# Mutating a minibinder against Protein yippee-like from Musa

Target, Protein yippee-like: MAAQDAGRVAAGRPGPRVYSCRNCRTHISRSDKIIAETQELHGPATLFYRAVNIYMGPEQDWRLLAGGLCRVADVYCCGCDECLGWKYTRSHDVPNMFKVGKFCIDSPKIVVE

Starting binder: MRRYTRRELRRMFLRVMRRALNRRFGISDAIADRLVEEMESPVEFYTADMLIEYIKQLEEVLQ

Computed backbone of the complex, before any changes:
């Protein structure tokens, strides 16, 4: 019977759903900005086109992530300073180059509203 | 050995990337189209040799 895991929207709700920080409920992104659900080394994540109410740390050196060698900058919630995930700043390999400029947010750290 | 123009190679690259986004990453048709559209501008700067190598890499992940 559950159409989606959000539970509050059974069907027919107009407009995109909002994803918020689990800690402080600050608005982070929306369902119409989702590119894909991914499995990262530290757990499930949601890849978004855009994120709001976040700030970024410095670009890190090359790291080996689930999708290959990348450079990233950590992404923090403006409301509570929790590290939510990262923004891809560079990709070494071709299949993952579409991720550059996109936000990989730990799925357990956000909730749909 | 086939010879392709750079323009033809760019089209081939974007087409194979589109397929990889869908099949390898499970990205919907609509989103994959948008991602490929975003890539059109940077791809204009790729040499033919880069495009040949990149198509090869994409085909490898599709196997």
């Amino acid at each position: 019977m559950a159409a989606q895991d959000a539970g509050r929207v059974a069907a027919g709700r107009p407009g995109p759903r909002v994803y918020s920080c689990r800690n402080c409920r600050t608005h982070i992104s929306r369902s119409d900005k989702i590119i894909a659900e991914t499995q990262e080394l530290h757990g499930p994540a949601t890849l978004f086109y855009r994120a709001v109410n976040i700030y970024m740390g410095p670009e890190q050196d090359w790291r080996l992530l689930a999708g290959g060698l990348c450079r990233v900058a950590d992404v923090y919630c403006c409301g509570c300073d929790e590290c939510l995930g990262w923004k891809y700043t560079r990709s070494h390999d071709v299949p993952n180059m579409f991720k550059v400029g996109k936000f990989c947010i730990d799925s357990p750290k956000i909730v749909v509203e | 050995m086939r010879r392709y123009t750079r323009r033809e190679l760019r089209r081939m690259f974007l087409r194979v990337m589109r397929r990889a986004l869908n099949r390898r990453f499970g990205i919907s048709d609509a989103i994959a189209d948008r991602l490929v559209e975003e890539m059109e501008s940077p791809v204009e700067f790729y040499t033919a040799d880069m495009l040949i190598e990149y198509i090869k890499q994409l085909e490898e992940v599709l196997q």

All structures and outcomes here are computed predictions, not experimental measurements.

## Trial 1: L21A+I27L+M39K+Q57E

What do these mutations do to the starting binder?

Result: Predicted affinity falls sharply, and no reliable pose emerges. Originally, binder L21 rests on target F98, loop residue I27 on target I35 and F98, M39 on target M97, and Q57 on target V94. Shrinking leucine and adding charges beside nonpolar residues could both hurt, but their effects cannot be separated.

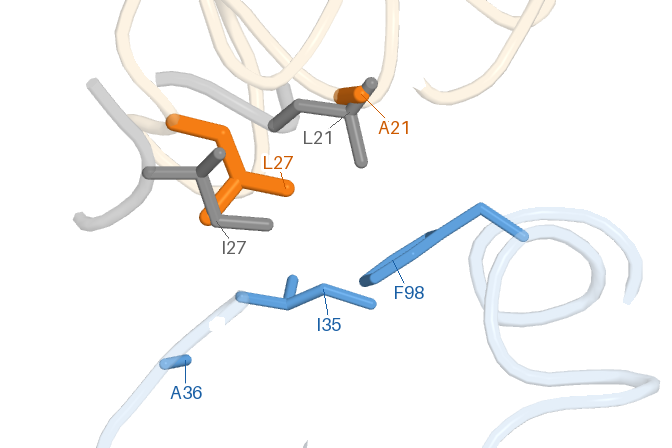
I27L and L21A near target I35, A36 and F98, with old side chains gray, new ones orange and target residues blue. In every panel, a dashed line is a polar contact in that particular model; some don't hold up in repeat predictions, and the text doesn't count them.

## Trial 2: Y54I

How does isoleucine fare in place of this helix 3 tyrosine?

Result: Predicted binding is much weaker. Binder Y54 lies against target V94, whereas the variant has no dependable pose. Isoleucine is also hydrophobic, so its branched shape may be the difficulty.

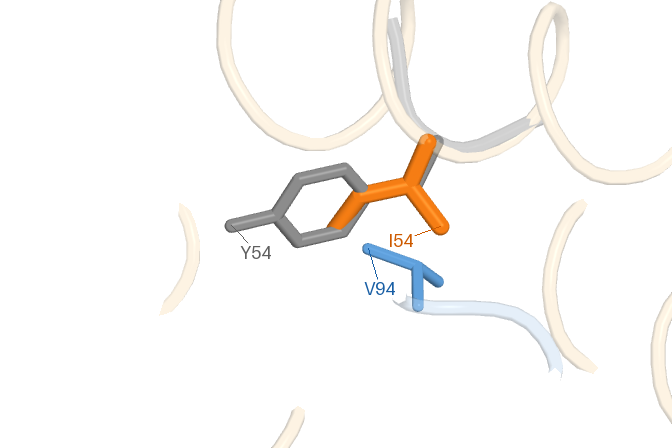
Y54I beside target V94.

## Trial 3: L21Q+F25I+L35E+E38L

What follows from changing helices 1 and 2 together?

Result: The modelled interaction gets far weaker, leaving the pose uncertain. Binder L21 and F25 normally cover target F98, L35 meets target I35 and Y49, and E38 forms a salt bridge with target K102. The set makes nonpolar contacts polar and removes the bridging charge; any of these changes could contribute.

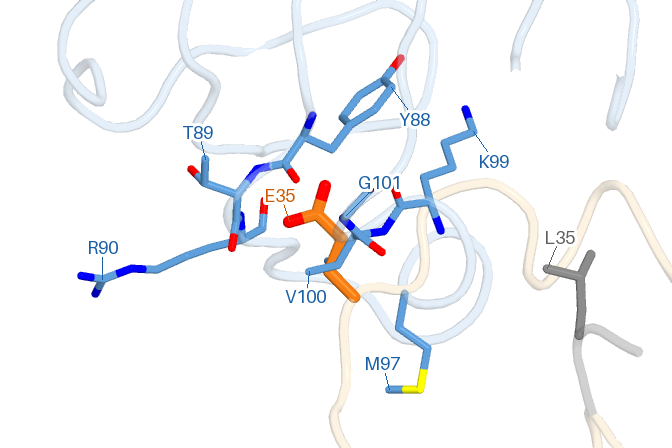
L35E, overlaid on the earlier pose, with target residues including Y88, M97 and K99.

## Trial 4: E38M

What happens when methionine replaces this helix 2 glutamate?

Result: Predicted binding is greatly reduced, with no trustworthy pose. Binder E38 touches target Y49 and pairs with target K102. Uncharged methionine cannot form that salt bridge, which suggests the charge matters.

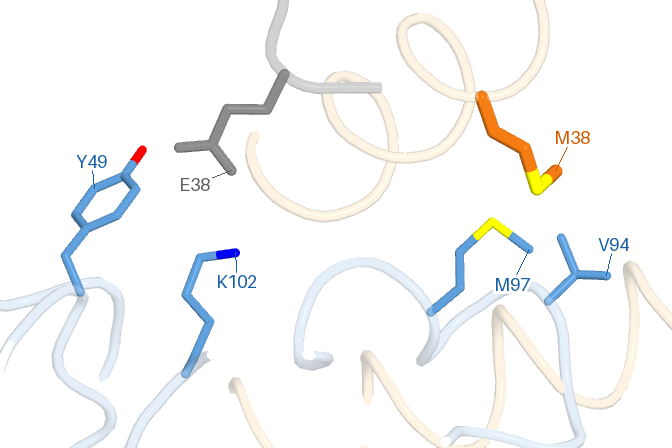
E38M, overlaid on the earlier pose, with target Y49, V94, M97 and K102.

## Trial 5: F13Y+R34Y+L35M+M39F

How does a more aromatic binder perform?

Result: Predicted affinity falls steeply, and the binder cannot be placed reliably. Beforehand, binder F13 grazes target V94 and M97, R34 and L35 lean on target Y49, and M39 meets target M97. New rings might crowd these sites, though no single mutation can be blamed.

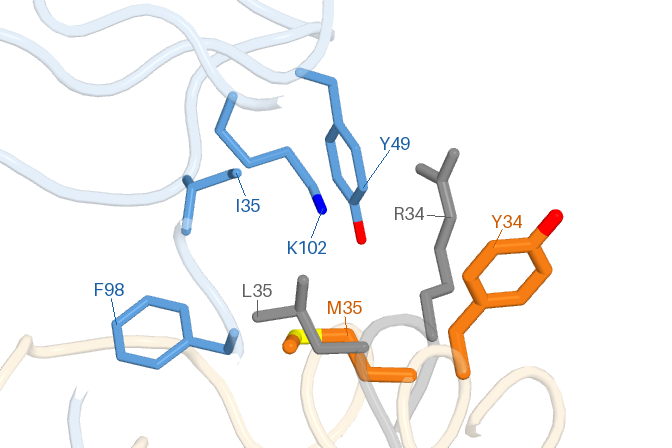
L35M and R34Y, overlaid on the earlier pose, with target I35, Y49, F98 and K102.

## Trial 6: I27V

What does shortening this loop residue do?

Result: Predicted binding is far weaker, and the pose becomes unreliable. Binder I27 contacts both I35 and F98 of the target. Valine keeps the branching but has one carbon fewer, perhaps leaving it too short to span them.

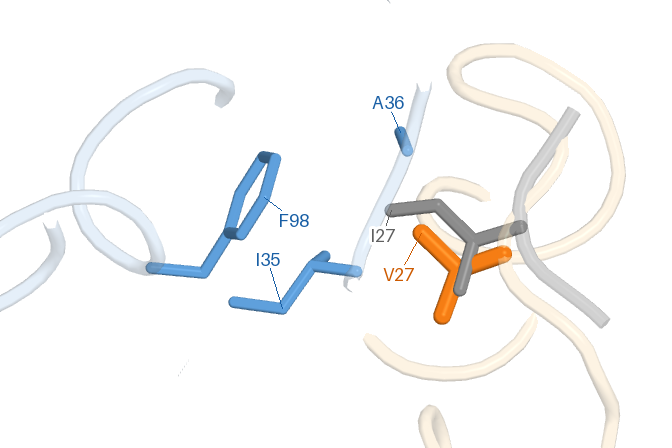
I27V near target I35, A36 and F98.

## Trial 7: M17Y

What is the effect of tyrosine at this helix 1 position?

Result: Predicted affinity rises, and M17Y is carried forward. Binder M17 makes only nonpolar contact with target V94 and M97. Y17 instead sits against target P95 and F98 and hydrogen-bonds to the target backbone at V94, P95, M97 and F98. A ring tipped with a hydroxyl seems to suit this helical stretch, even though binder M39 loses touch with target M97.

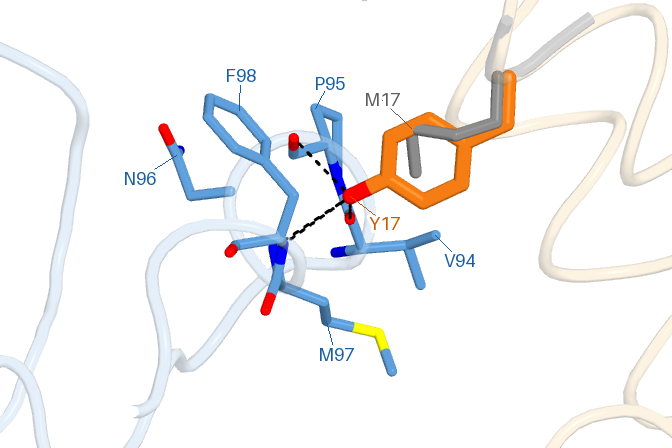
M17Y beside target V94, P95, N96, M97 and F98.

## Trial 8: F25H+I27M+L35P+L58V

How do these mutations affect the M17Y design?

Result: Predicted binding is heavily reduced, without a credible pose. In the best design so far, binder F25, I27 and L35 all touch target F98, while L58 covers target V94 and P95. Histidine is more polar than phenylalanine and proline may disrupt helix 2, but neither is tested alone.

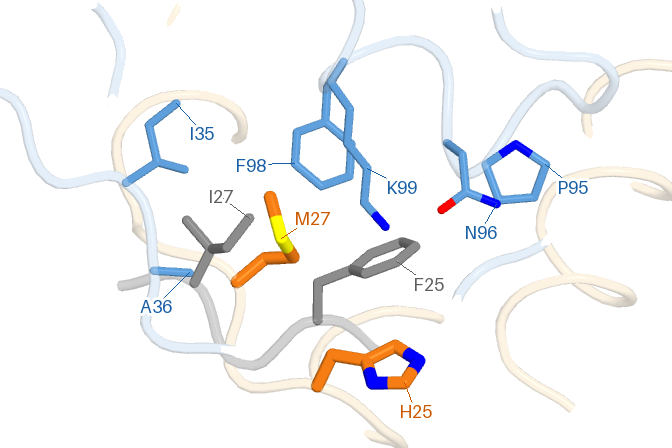
I27M and F25H, overlaid on the earlier pose, with target residues including I35, P95 and F98.

## Trial 9: L21I

What comes of swapping this helix 1 leucine for its isomer?

Result: The modelled interaction gets weaker. Binder I21 still contacts target F98, but Y17 loses its hold on target P95 and its hydrogen bond to the target V94 backbone. Branching nearer the main chain may shift the neighbouring tyrosine.

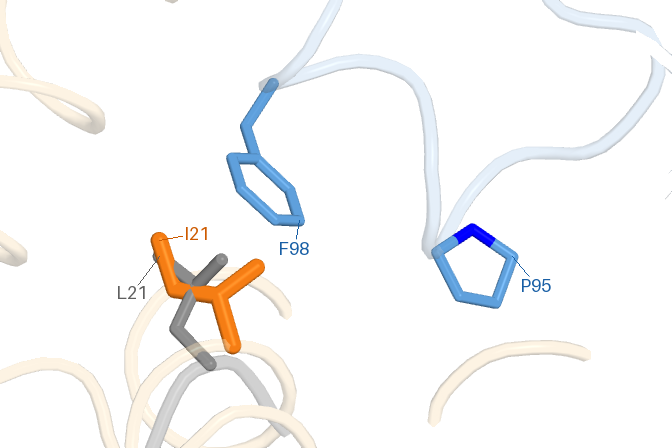
L21I near target P95 and F98.

## Trial 10: Y17F+R19A+A30G+R34D

What happens with these changes to helices 1 and 2?

Result: Predicted affinity falls a long way, and no convincing pose remains. Phenylalanine lacks the hydroxyl with which binder Y17 can bond to the target backbone, a plausible cause. However, binder R34, which touches target Y49, also changes. R19 and A30 have no lasting target contact, but glycine could loosen helix 2.

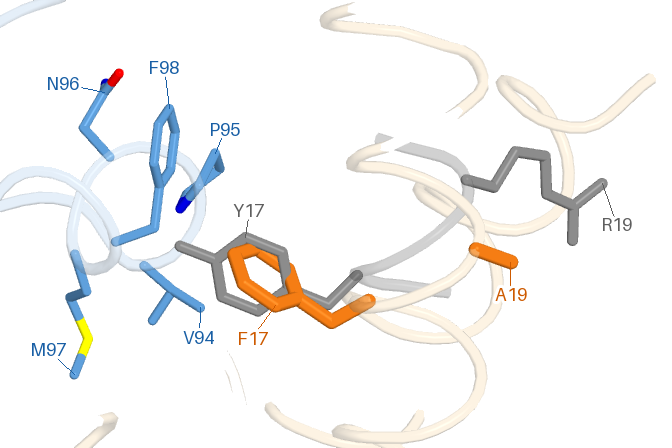
Y17F and R19A, with target residues V94 to F98.

## Trial 11: E37A

What does removing this helix 2 charge do?

Result: Predicted binding is essentially unchanged, and the mutation is not kept. Neither E37 nor A37 of the binder holds a contact with the target, which probably explains the contrast with neighbouring E38.

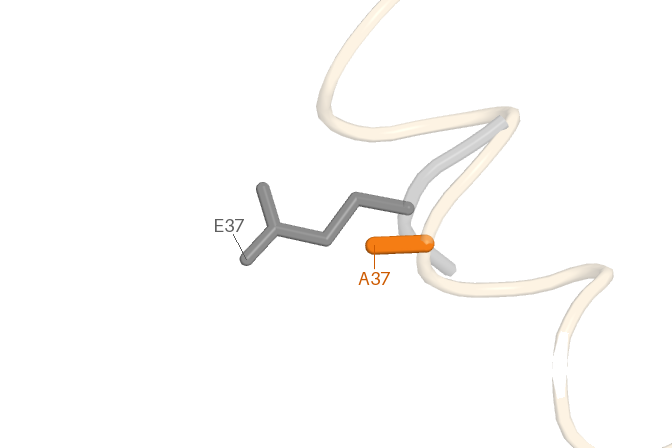
E37A, with no target residue near enough to draw.

## Trial 12: Y17I+L35M+Q57E+L58R

How does the binder respond to changes in all three helices?

Result: Predicted binding is much weaker, with the pose in doubt. Isoleucine cannot reproduce the side-chain hydrogen bonding of binder Y17. Charges also replace binder Q57, which bonds to the target V94 backbone, and L58, which covers target V94 and P95. With L35 changing too, beside target Y49 and F98, the cause is unresolved.

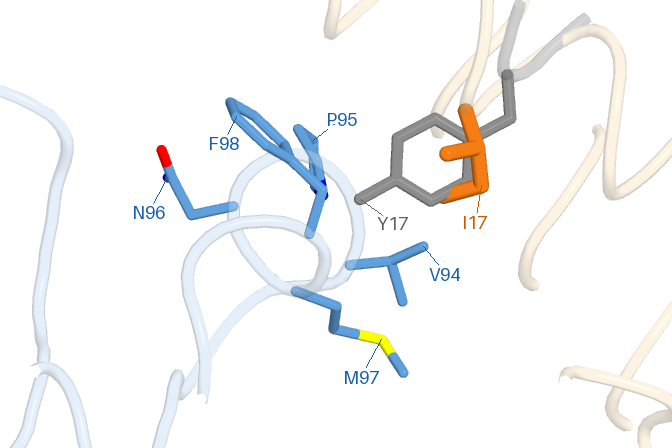
Y17I, overlaid on the earlier pose, with target residues V94 to F98.

## Trial 13: Y54G

What if this helix 3 position has no side chain?

Result: Predicted binding is improved, and Y54G joins M17Y in the best design so far. Binder G54 only brushes target V94, but M39 regains target M97 and Q57 reaches target P95. Binder Y17 gives up its contacts with target V94 and P95.

Removing bulk may let the binder settle differently, which branched isoleucine might not allow. The comparison is imperfect because Y54I is tested without Y17.

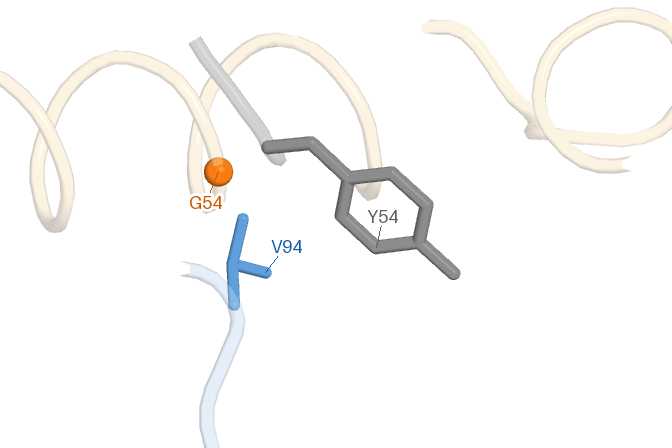
Y54G beside target V94.

## Trial 14: R10L+R34D+Y46W+L58N

What do these mutations do on top of M17Y+Y54G?

Result: The modelled interaction gets stronger, and the whole set is kept. In a binder loop, W46 lies against target V94 and M97, where Y46 only skims M97. Binder N58 retains target P95 but releases V94, D34 nearly leaves target Y49, and position 10 still has no lasting contact. Elsewhere, binder F25 gains target N96 and I31 gains target Y49.

Tryptophan's broader ring is an appealing explanation, but no mutation is isolated. R34D, also present in trial 10, is evidently tolerated in this combination.

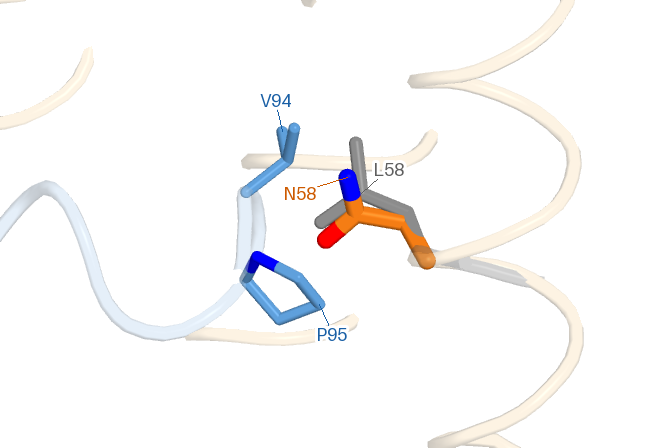
L58N near target V94 and P95.

## Trial 15: L21F

How does an aromatic ring fare at this helix 1 position?

Result: Predicted affinity falls markedly, and no reliable pose is found. Binder L21 nestles against target F98, where phenylalanine may be too bulky. Together with L21I, this suggests that the site selects for shape as well as hydrophobicity.

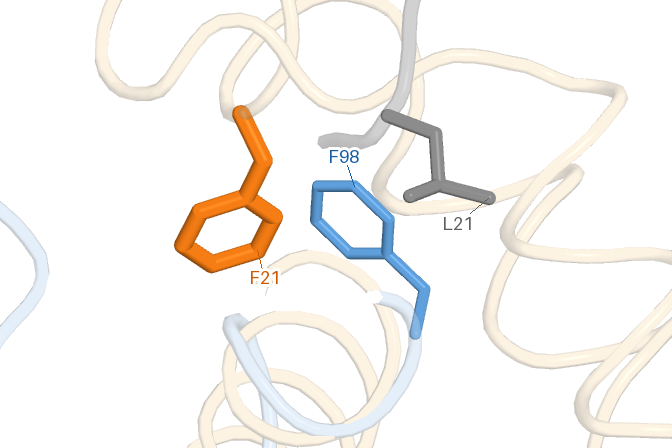
L21F, overlaid on the earlier pose, beside target F98.

## Trial 16: F13R

What does arginine do in place of this helix 1 phenylalanine?

Result: Predicted binding is greatly reduced, and the pose is unresolved. In the best design so far, binder F13 rests on target V94. Arginine probably suits that nonpolar neighbour poorly, since valine offers nothing to balance its charge.

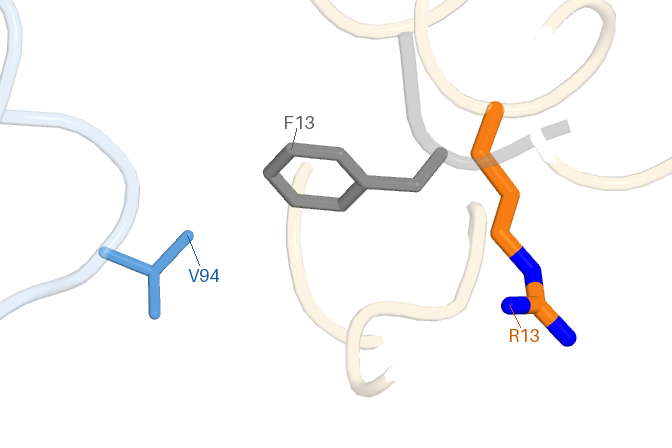
F13R beside target V94.

## What this target wants from a binder

The best design overall comes from trial 14 and carries R10L+M17Y+R34D+Y46W+Y54G+L58N. Its predicted binding is far stronger than that of the starting binder, and its interface is modelled with confidence.

Final binder: MRRYTRRELLRMFLRVYRRALNRRFGISDAIADDLVEEMESPVEFWTADMLIEGIKQNEEVLQ

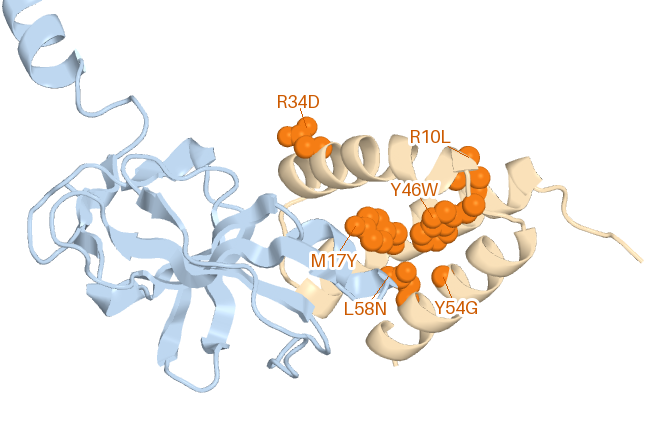
The final complex, with the target pale blue, the binder pale orange and side chains that differ from the start as orange spheres.

The predictions favor a largely nonpolar surface around the target's V94 to F98 stretch. Binder L21, F25, I27 and L35 gather on target F98, with I27, I31 and L35 extending the patch to target I35 or Y49. Binder F13 and W46 cover target V94, M39 and W46 meet target M97, and F25, Q57, N58 and V61 touch target P95.

They also favor a few polar groups on the binder: tyrosine at 17, finally bonded to the target F98 backbone; glutamine at 57, bonded to the target V94 backbone; and glutamate at 38, paired with target K102.

Single mutations give the clearest guidance, favoring tyrosine at binder position 17, leucine at 21, isoleucine at 27 and, alongside Y17, glycine at 54. They argue against arginine at 13, isoleucine or phenylalanine at 21, valine at 27, isoleucine at 54 and trading the charge at 38 for methionine. W46 and N58 are supported only as part of a set.